The target is a DUF3027 domain-containing protein from Actinomycetota. Its binding site combines short helices and loops, with exposed hydrophobic side chains lying among acidic residues and arginines.

Target sequence: MVVLPGPDSLIAPEWVEYRDRILPEDIQPGVIVPSILDDTRLAPGVHSLIHDEELDPMQVFDLGLSRARVLSIEGRDQASKRWYAGDSGPNALIAQSAPKPCQTCGFFLPIAGSLRASFGVCANAIAPDDARVVSVDHGCGAHSEATVK

Starting binder, a 90-residue minibinder: SRLKRLFKLFLKRYKEAKENPNDPEIQRRFRNIFKEFLREAKKLLPGDPEVMEFVRVMLEIIDKGGIFELRDKIVEYRGGLINILYYIYQ

Predicted complex (target, then binder):
């Protein structure tokens, strides 16, 4: 297993190639994947763009505007496509046999913002997608309105 | 720009509203400036879905509940606010 560099390490070209092959299961406790400076999935945070001395830093923090980088439109679109095509989208086997879609489920918590039209998080402790992002047209047998018969 | 001036005034009134949650005049002044800010953002950024969702939700709830419930909603939908600020400070 590759031992990743520390958080301040500069990234060599061969390290960038290796990073592209990293899978979610490779991220174990103590594994650090170095950040990418020019990651197109991220955009600069608003705090870094503001040079206005009249802004109160406590209000900026209070409104959640202090992140160094935020998800870019490209990053959002890439994540959306991946989530929709995956096991929590409409084409999953469990969704195709579900009595009703997540959109009508009482355990469905929509994601804030424009993605709310397509995605939310399942809050049903017994559902296979509990705590996971699901599309509105996903579904499972634990739907809140499923009839017993 | 007018949107930038409204944002600065919004932050000023927001601070006052948080510090005086039970003062009806301070609450009303904040909400009036917030409405002006939202309407101006809607006018200038109608093609941005994050901005439009932020504006839609905030205008629906702006006169309901207290300042801290409103703050929680601003934070929840802050993606639209972030995009407005990109426009202001680009």
């Amino acid at each position: 297993m590759v031992v990743l560099p520390g958080p301040d390490s500069l990234i060599a070209p061969e390290w960038v190639e290796y990073r592209d092959r990293i899978l979610p299961e490779d991220i174990q406790p103590g594994v650090i994947v170095p950040s990418i400076l020019d990651d197109t999935r991220l955009a600069p945070g608003v705090h870094s763009l503001i040079h206005d001395e009249e802004l109160d830093p406590m209000q900026v923090f209070d409104l959640g505007l202090s992140r160094a980088r935020v998800l870019s439109i490209e990053g959002r679109d890439q994540a959306s496509k991946r989530w929709y095509a995956g096991d929590s989208g409409p084409n999953a086997l469990i969704a195709q046999s579900a009595p009703k879609p997540c959109q009508t489920c009482g355990f469905f918590l929509p994601i804030a913002g424009s993605l709310r039209a397509s995605f939310g998080v399942c809050a049903n402790a017994i559902a296979p997608d509990d705590a996971r992002v699901v599309s509105v047209d996903h579904g499972c047998g634990a739907h809140s309105e499923a009839t017993v018969k | 720009s007018r949107l930038k001036r409204l944002f600065k005034l919004f932050l000023k009134r927001y601070k006052e509203a948080k510090e005086n949650p039970n003062d009806p005049e301070i609450q009303r002044r904040f909400r009036n400036i917030f409405k002006e800010f939202l309407r101006e953002a809607k006018k200038l950024l109608p093609g941005d879905p994050e901005v439009m969702e932020f504006v839609r939700v905030m205008l629906e709830i702006i006169d309901k509940g207290g300042i801290f419930e409103l703050r929680d909603k601003i934070v929840e939908y802050r993606g639209g606010l972030i995009n407005i600020l990109y426009y202001i400070y680009q």

At the outset, binder helices 1 and 4 cover target L55, L63 and L65, while helix 3 reaches target R76 and R116. All structures and binding effects described here are computed predictions, not measurements. Each mutant is compared with the working design, the best so far.

## Mutant 1: R29K

Binder R29, in helix 2, has no lasting contact with the target. The swap leaves the modelled interaction essentially unchanged and is not kept. Lysine makes no contact either, and although a few contacts lapse elsewhere, a charge-preserving swap away from the interface probably matters little.

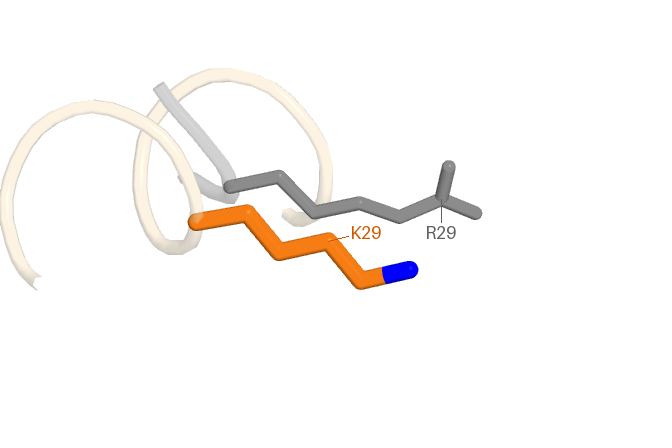
Close-up of R29K, with the old side chain gray and the new one orange; target residues, blue in these views, are too distant to appear here. Each close-up shows one of several predicted models, with close polar atoms joined by dashes; the text counts only contacts that most of the models share.

## Mutant 2: R78S

Binder R78, in helix 4, lies against target G64 and hydrogen-bonds to its backbone, close to the like-charged target R67. The modelled interaction holds about level, and arginine stays. Serine only grazes target L63, G64 and R67. In this pose, relief from charge repulsion may offset the lost hydrogen bond.

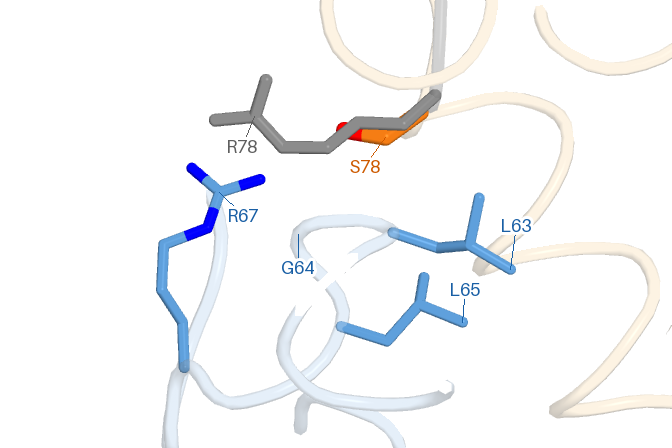
R78S with target L63, G64, L65 and R67.

## Mutant 3: I82R

Binder I82, in helix 4, rests on target V46, L65 and V70. With arginine here the modelled interaction gets weaker, so the swap is dropped. No reliable pose emerges, plausibly because a long, charged side chain suits this hydrophobic patch poorly.

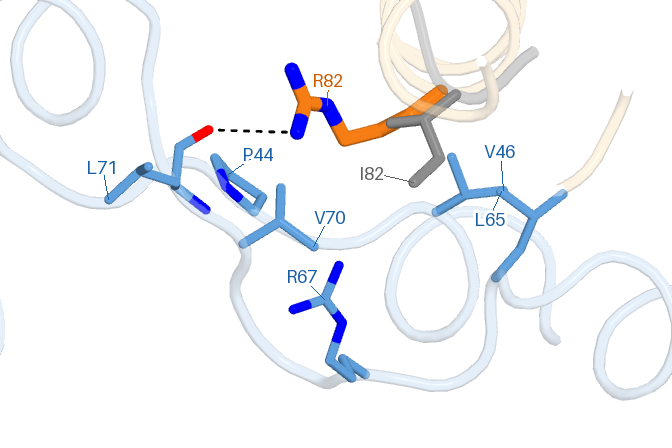
I82R with target P44, V46, L65, R67, V70 and L71.

## Mutant 4: R71Q and I74E

In binder helix 4, R71 forms a salt bridge with target D62, and I74 packs against target L63. Together the swaps make the modelled interaction weaker, and neither is retained. The binder's placement becomes uncertain. Removing a positive charge near the aspartate and putting a negative one against the leucine could each contribute.

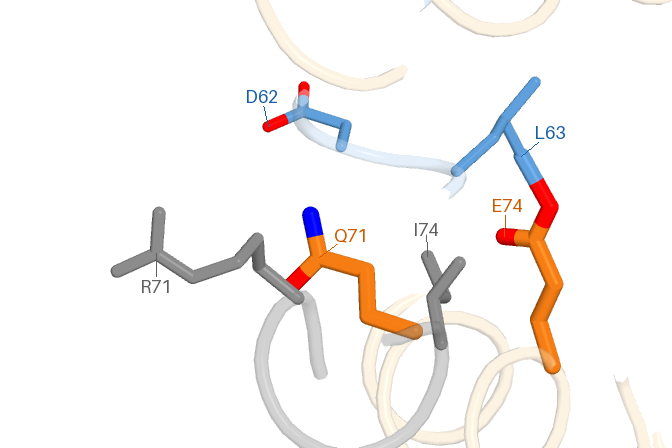
R71Q and I74E with target D62 and L63.

## Mutant 5: Y89L

Near the end of helix 4, binder Y89 touches target I50 and hydrogen-bonds to target D52. The modelled interaction gets stronger, and this mutant becomes the working design.

Leucine packs against both residues without the hydrogen bond, and the pose shifts. Binder K4 gains salt bridges to target D52 and E54, and binder F68 reaches target G113, while several earlier bridges break, including binder E50 to target R76. The smaller side chain may let the whole binder settle more favorably.

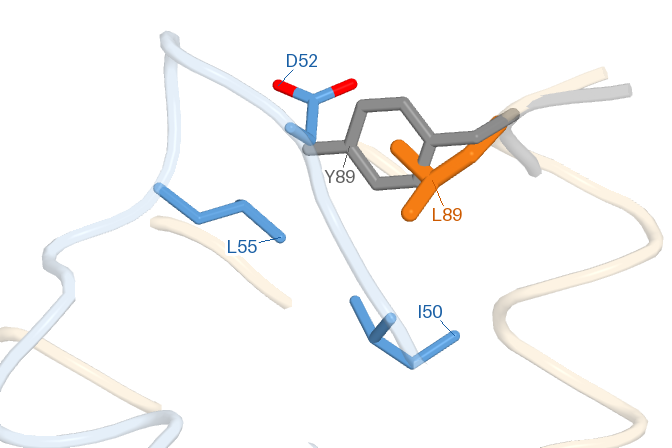
Y89L with target I50, D52 and L55, the old binder laid onto the new pose.

## Mutant 6: K4Y and R78L

Binder K4, in helix 1, pairs with target D52 and E54. In the shifted pose, binder R78 lies against target V46, G64, R69 and V70 and hydrogen-bonds to the backbone of target G64, R67 and A68. The modelled interaction becomes much weaker, and both swaps are discarded. There is no dependable pose. Tyrosine cannot form salt bridges and leucine's side chain cannot donate hydrogen bonds, so either loss may be responsible.

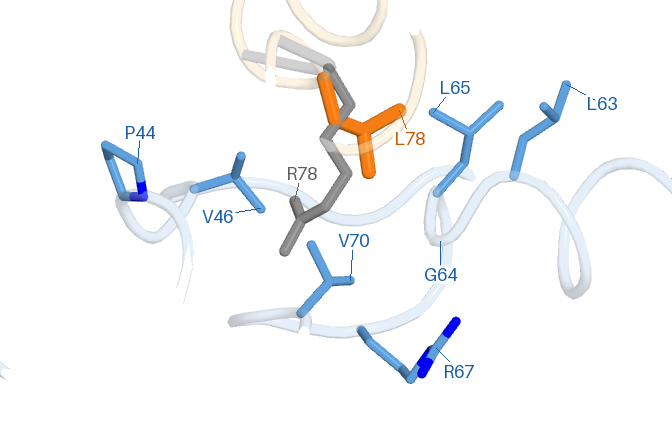
R78L laid onto the earlier pose, with target P44, V46, L63, G64, L65, R67 and V70.

## Mutant 7: F68I

Binder F68, early in helix 4, sits against target G113 and R116. Isoleucine gives a far weaker modelled interaction and is set aside. The complex has no well-defined arrangement. A flat aromatic ring can lie close to glycine and alongside arginine, which a branched side chain probably does less well.

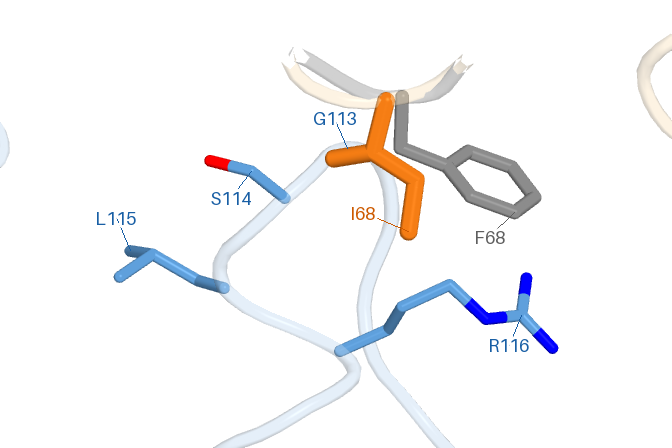
F68I laid onto the earlier pose, with target G113, S114, L115 and R116.

## Mutant 8: E69I

Binder E69, also in helix 4, touches target S114. The modelled interaction weakens sharply, so glutamate remains. The mutant cannot be placed with confidence, an effect larger than this modest contact explains.

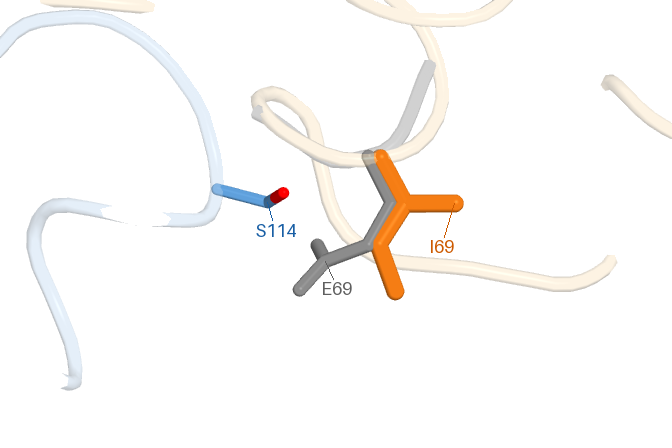
E69I laid onto the earlier pose, with target S114.

## Mutant 9: F68Q

This swap puts a polar amide where the ring of binder F68 meets target G113 and R116. The result is a much weaker modelled interaction, and the working design stands. No trustworthy pose is found, probably because glutamine lacks the ring's broad nonpolar face.

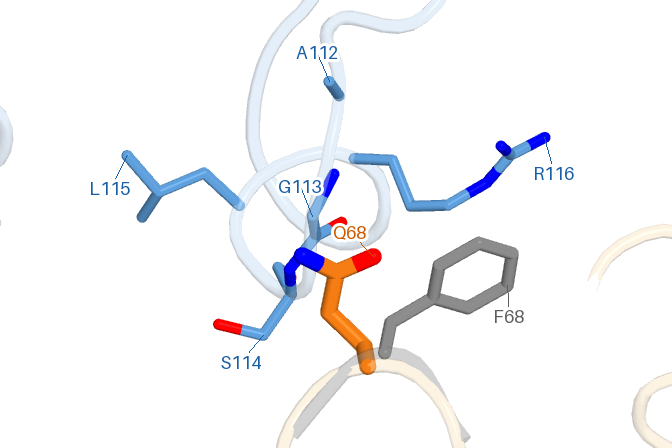
F68Q laid onto the earlier pose, with target A112, G113, S114, L115 and R116.

## Mutant 10: L85I

Binder L85, in helix 4, packs against target I50. Its isomer makes the modelled interaction far weaker and is not adopted. The binding mode is unresolved. Isoleucine branches nearer the backbone and favors helices less, which may disturb the fit, though the size of the loss is hard to explain.

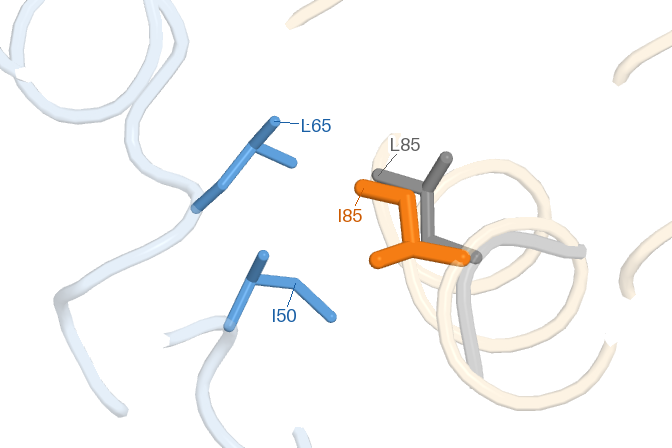
L85I laid onto the earlier pose, with target I50 and L65.

## Mutant 11: R78H

Histidine replaces binder R78, which hydrogen-bonds to the backbone of target G64, R67 and A68. The modelled interaction gets much weaker, and arginine is retained. No convincing pose remains. Histidine probably lacks the reach and donors to serve this loop, which arginine engaged less fully when R78S was tolerated.

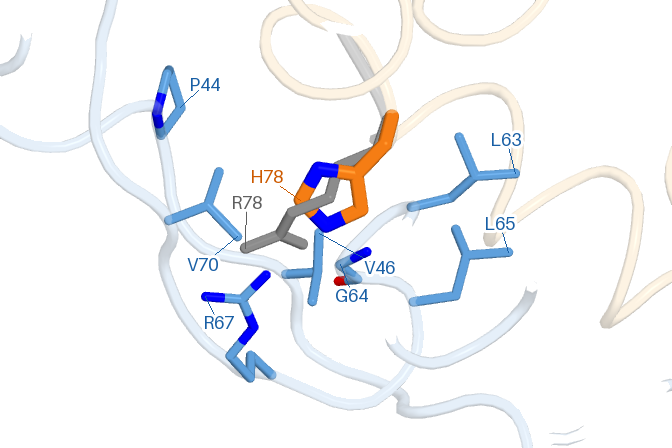
R78H laid onto the earlier pose, with target P44, V46, L63, G64, L65, R67 and V70.

## Mutant 12: F68L

Leucine takes the place of binder F68 against target G113 and R116. A large weakening of the modelled interaction follows, and the swap is rejected. The pose is again uncertain. Alongside F68I and F68Q, this suggests that the ring's shape matters beyond its hydrophobicity.

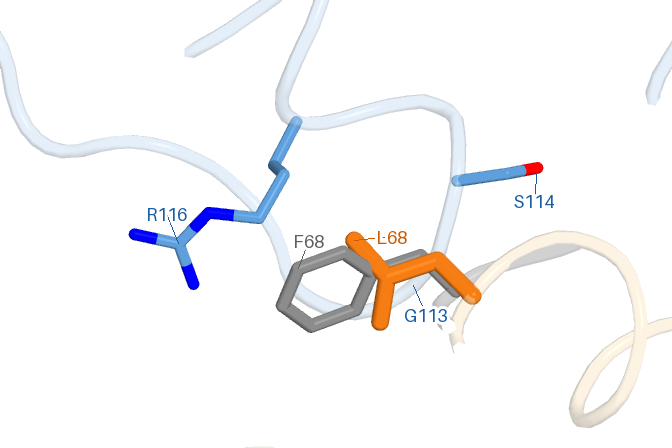
F68L with target G113, S114 and R116.

## Mutant 13: K8V and F68A

Binder K8, in helix 1, forms a salt bridge with target E54, while binder F68 covers target G113 and R116. The pair makes the modelled interaction weaker and is not carried forward.

The binder shifts, with valine touching target E53 and alanine making no steady contact. Binder K4 loses its salt bridges, and binder F7 moves from target L55 to V46 and L49. Losing the ring is a plausible cause, but its share cannot be separated from that of K8V.

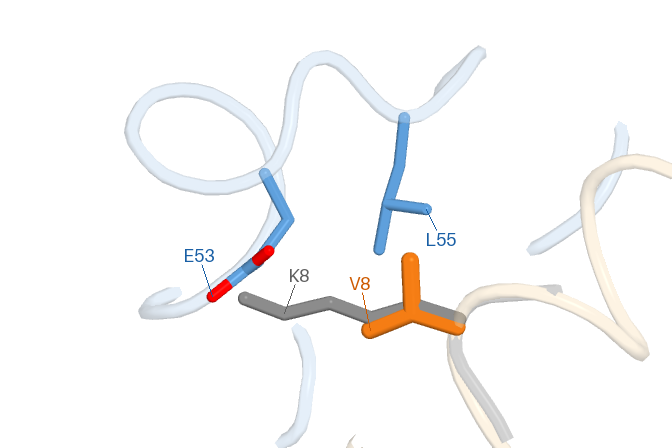
K8V with target E53 and L55, the old binder laid onto the new pose.

## Mutant 14: E69R

This swap reverses the charge of binder E69, next to target S114. The modelled interaction is far weaker, leaving the working design as it was. No pose is well supported. Both this swap and E69I remove a negative charge, which may be useful in the region of target R76 and R116, although no salt bridge confirms this.

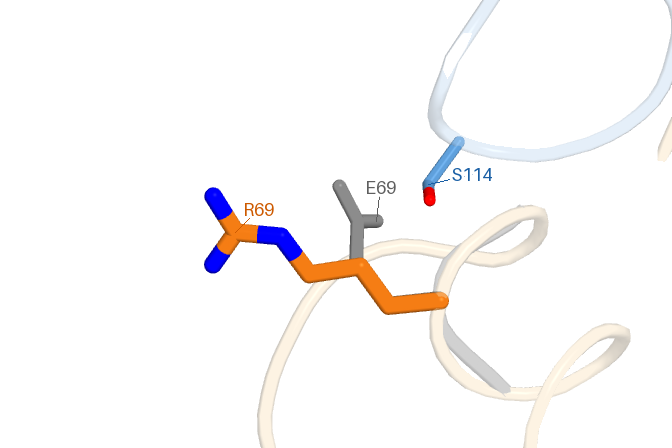
E69R laid onto the earlier pose, with target S114.

## Mutant 15: R71Q and E76Q

Binder R71 binds target D62 through a salt bridge and a backbone hydrogen bond, but lies near target R67. Binder E76, in helix 4, touches target I73. The modelled interaction is about the same, and neither swap is kept.

Binder Q71 hydrogen-bonds to target D62, and binder Q76 packs on target I73 and bonds to its backbone. These bonds and reduced repulsion may balance the lost bridge. The result also casts suspicion on I74E in mutant 4, though the background differs.

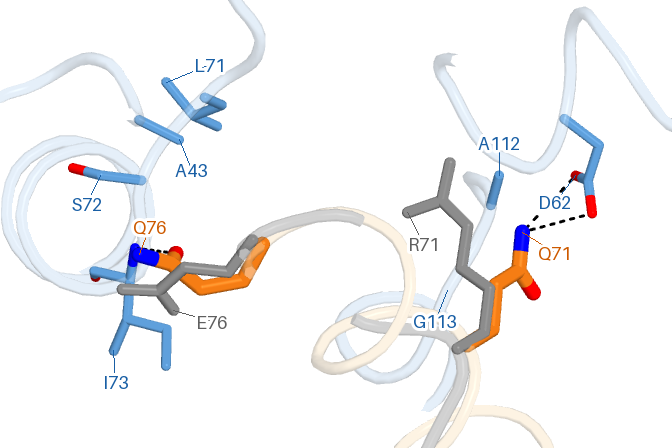
R71Q and E76Q with target A43, D62, L71, S72, I73, A112 and G113.

## Mutant 16: G66D

Binder G66 lies in the loop before helix 4 and has no persistent target contact. Aspartate makes the modelled interaction stronger and joins the working design. It does not touch the target either, and contacts lapse between binder K4 and target D52 and between binder E69 and target S114. The contacts do not explain the gain; a less flexible loop is one possibility.

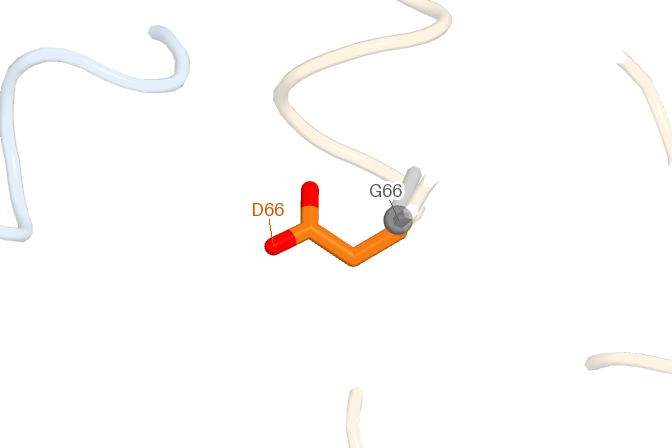
G66D, with no target residue near enough to be drawn.

## Mutant 17: K8W and R78M

Binder K8 pairs with target E54, and binder R78 holds the backbone of target G64, R67 and A68. With both replaced, the modelled interaction gets much weaker, and the mutant is discarded.

The binder adopts a different pose. Tryptophan packs on target L49 and I50 and hydrogen-bonds to the L49 backbone, while methionine merely brushes target L63 and G113. The new packing apparently cannot make up for the combined loss of polar contacts.

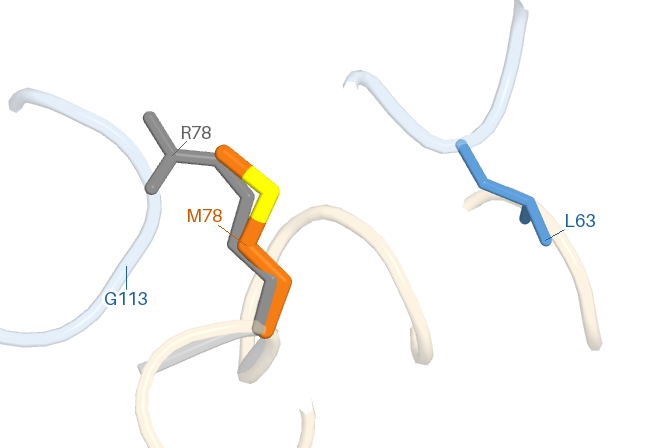
R78M with target L63 and G113, the old binder laid onto the new pose.

## Mutant 18: V75Q and Y86E

In binder helix 4, V75 packs on target L63 and V70, and Y86 touches target S48. The modelled interaction gets stronger, and both swaps enter the working design.

Glutamine keeps the contact with target L63 and adds a hydrogen bond to the backbone of target D62, while glutamate hydrogen-bonds to target S48. Binder R71 also gains packing on target A112, and binder K73 on target I73. The added hydrogen bonds may explain the gain, but neither swap can be credited alone.

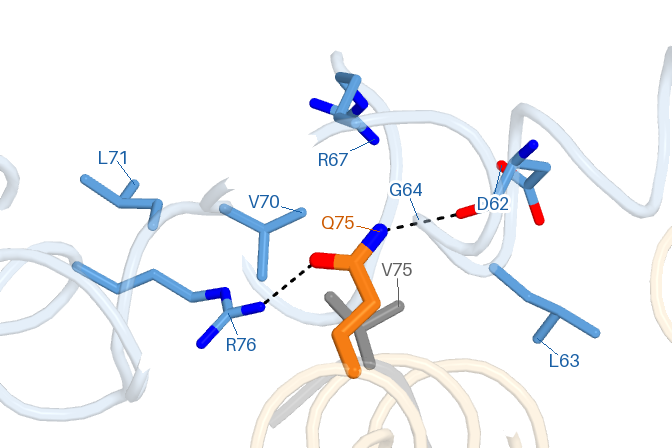
V75Q with target D62, L63, G64, R67, V70, L71 and R76.

## Mutant 19: E76Q

Binder E76 now packs on target S72 and I73 and hydrogen-bonds to the I73 backbone. The modelled interaction becomes far weaker, so glutamate stays.

Glutamine has no steady contact. Binder R71 leaves target A112, binder D72 loses its bond to the target S114 backbone, and binder K73 leaves target I73. Carboxylate accepts a backbone hydrogen bond more strongly than an amide does, which may matter here. Since E76Q was tolerated with R71Q in an earlier design, any such need depends on context.

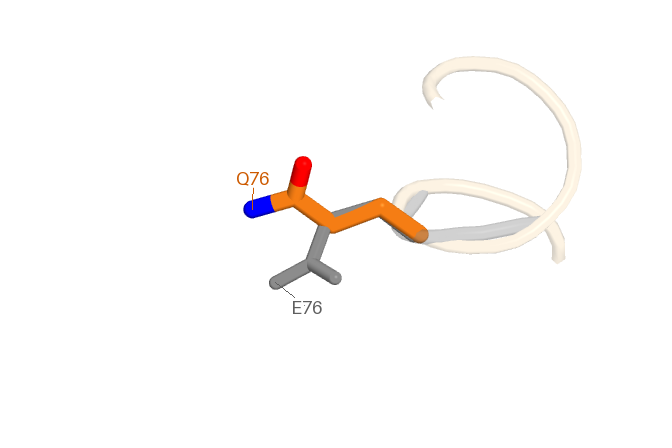
E76Q, the old binder laid onto the new pose, with no target residue close enough to be drawn.

## The resulting design

The best design overall is mutant 18, carrying G66D, V75Q, Y86E and Y89L. Its modelled interaction is much stronger than that of the starting binder, and its interface is predicted with confidence.

Final sequence: SRLKRLFKLFLKRYKEAKENPNDPEIQRRFRNIFKEFLREAKKLLPGDPEVMEFVRVMLEIIDKGDIFELRDKIQEYRGGLINILEYILQ

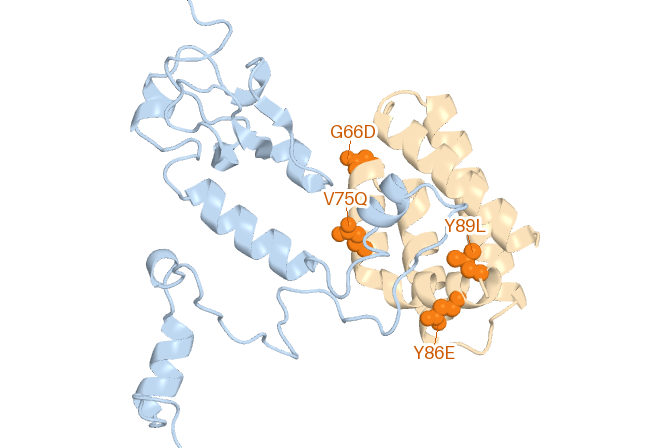
The final complex, with the target pale blue, the binder pale orange and the side chains that differ from the start as orange spheres.

The predictions favor a hydrophobic core supplied by helices 1 and 4. Binder F7 and L11 cover target L55, binder F10, Y14 and I74 cover target L63, and binder L81, I82 and L85 meet the patch formed by target V46, I50 and L65. Leucine is preferred to isoleucine at binder position 85 and to tyrosine at 89, while position 68 favors phenylalanine against target G113 and R116.

Around this core, the predictions favor matched polar groups. Binder K4 and K8 face target E54, binder K18 and R71 face target D62, and binder D72 pairs with target R76, although these bridges are not tested singly. Binder R78 supplies hydrogen bonds to the backbone of the target loop from G64 to A68. Binder Q75 and E86 are favored as a pair, along with acidic residues at binder positions 66, 69 and, in the final design, 76.

The swaps to avoid, on these predictions, are those that put charge into the hydrophobic core, remove the ring at binder position 68, or replace binder R78 once it engages the target loop. Even conservative swaps such as L85I and E76Q can carry a large predicted cost, so each needs judging in the current pose.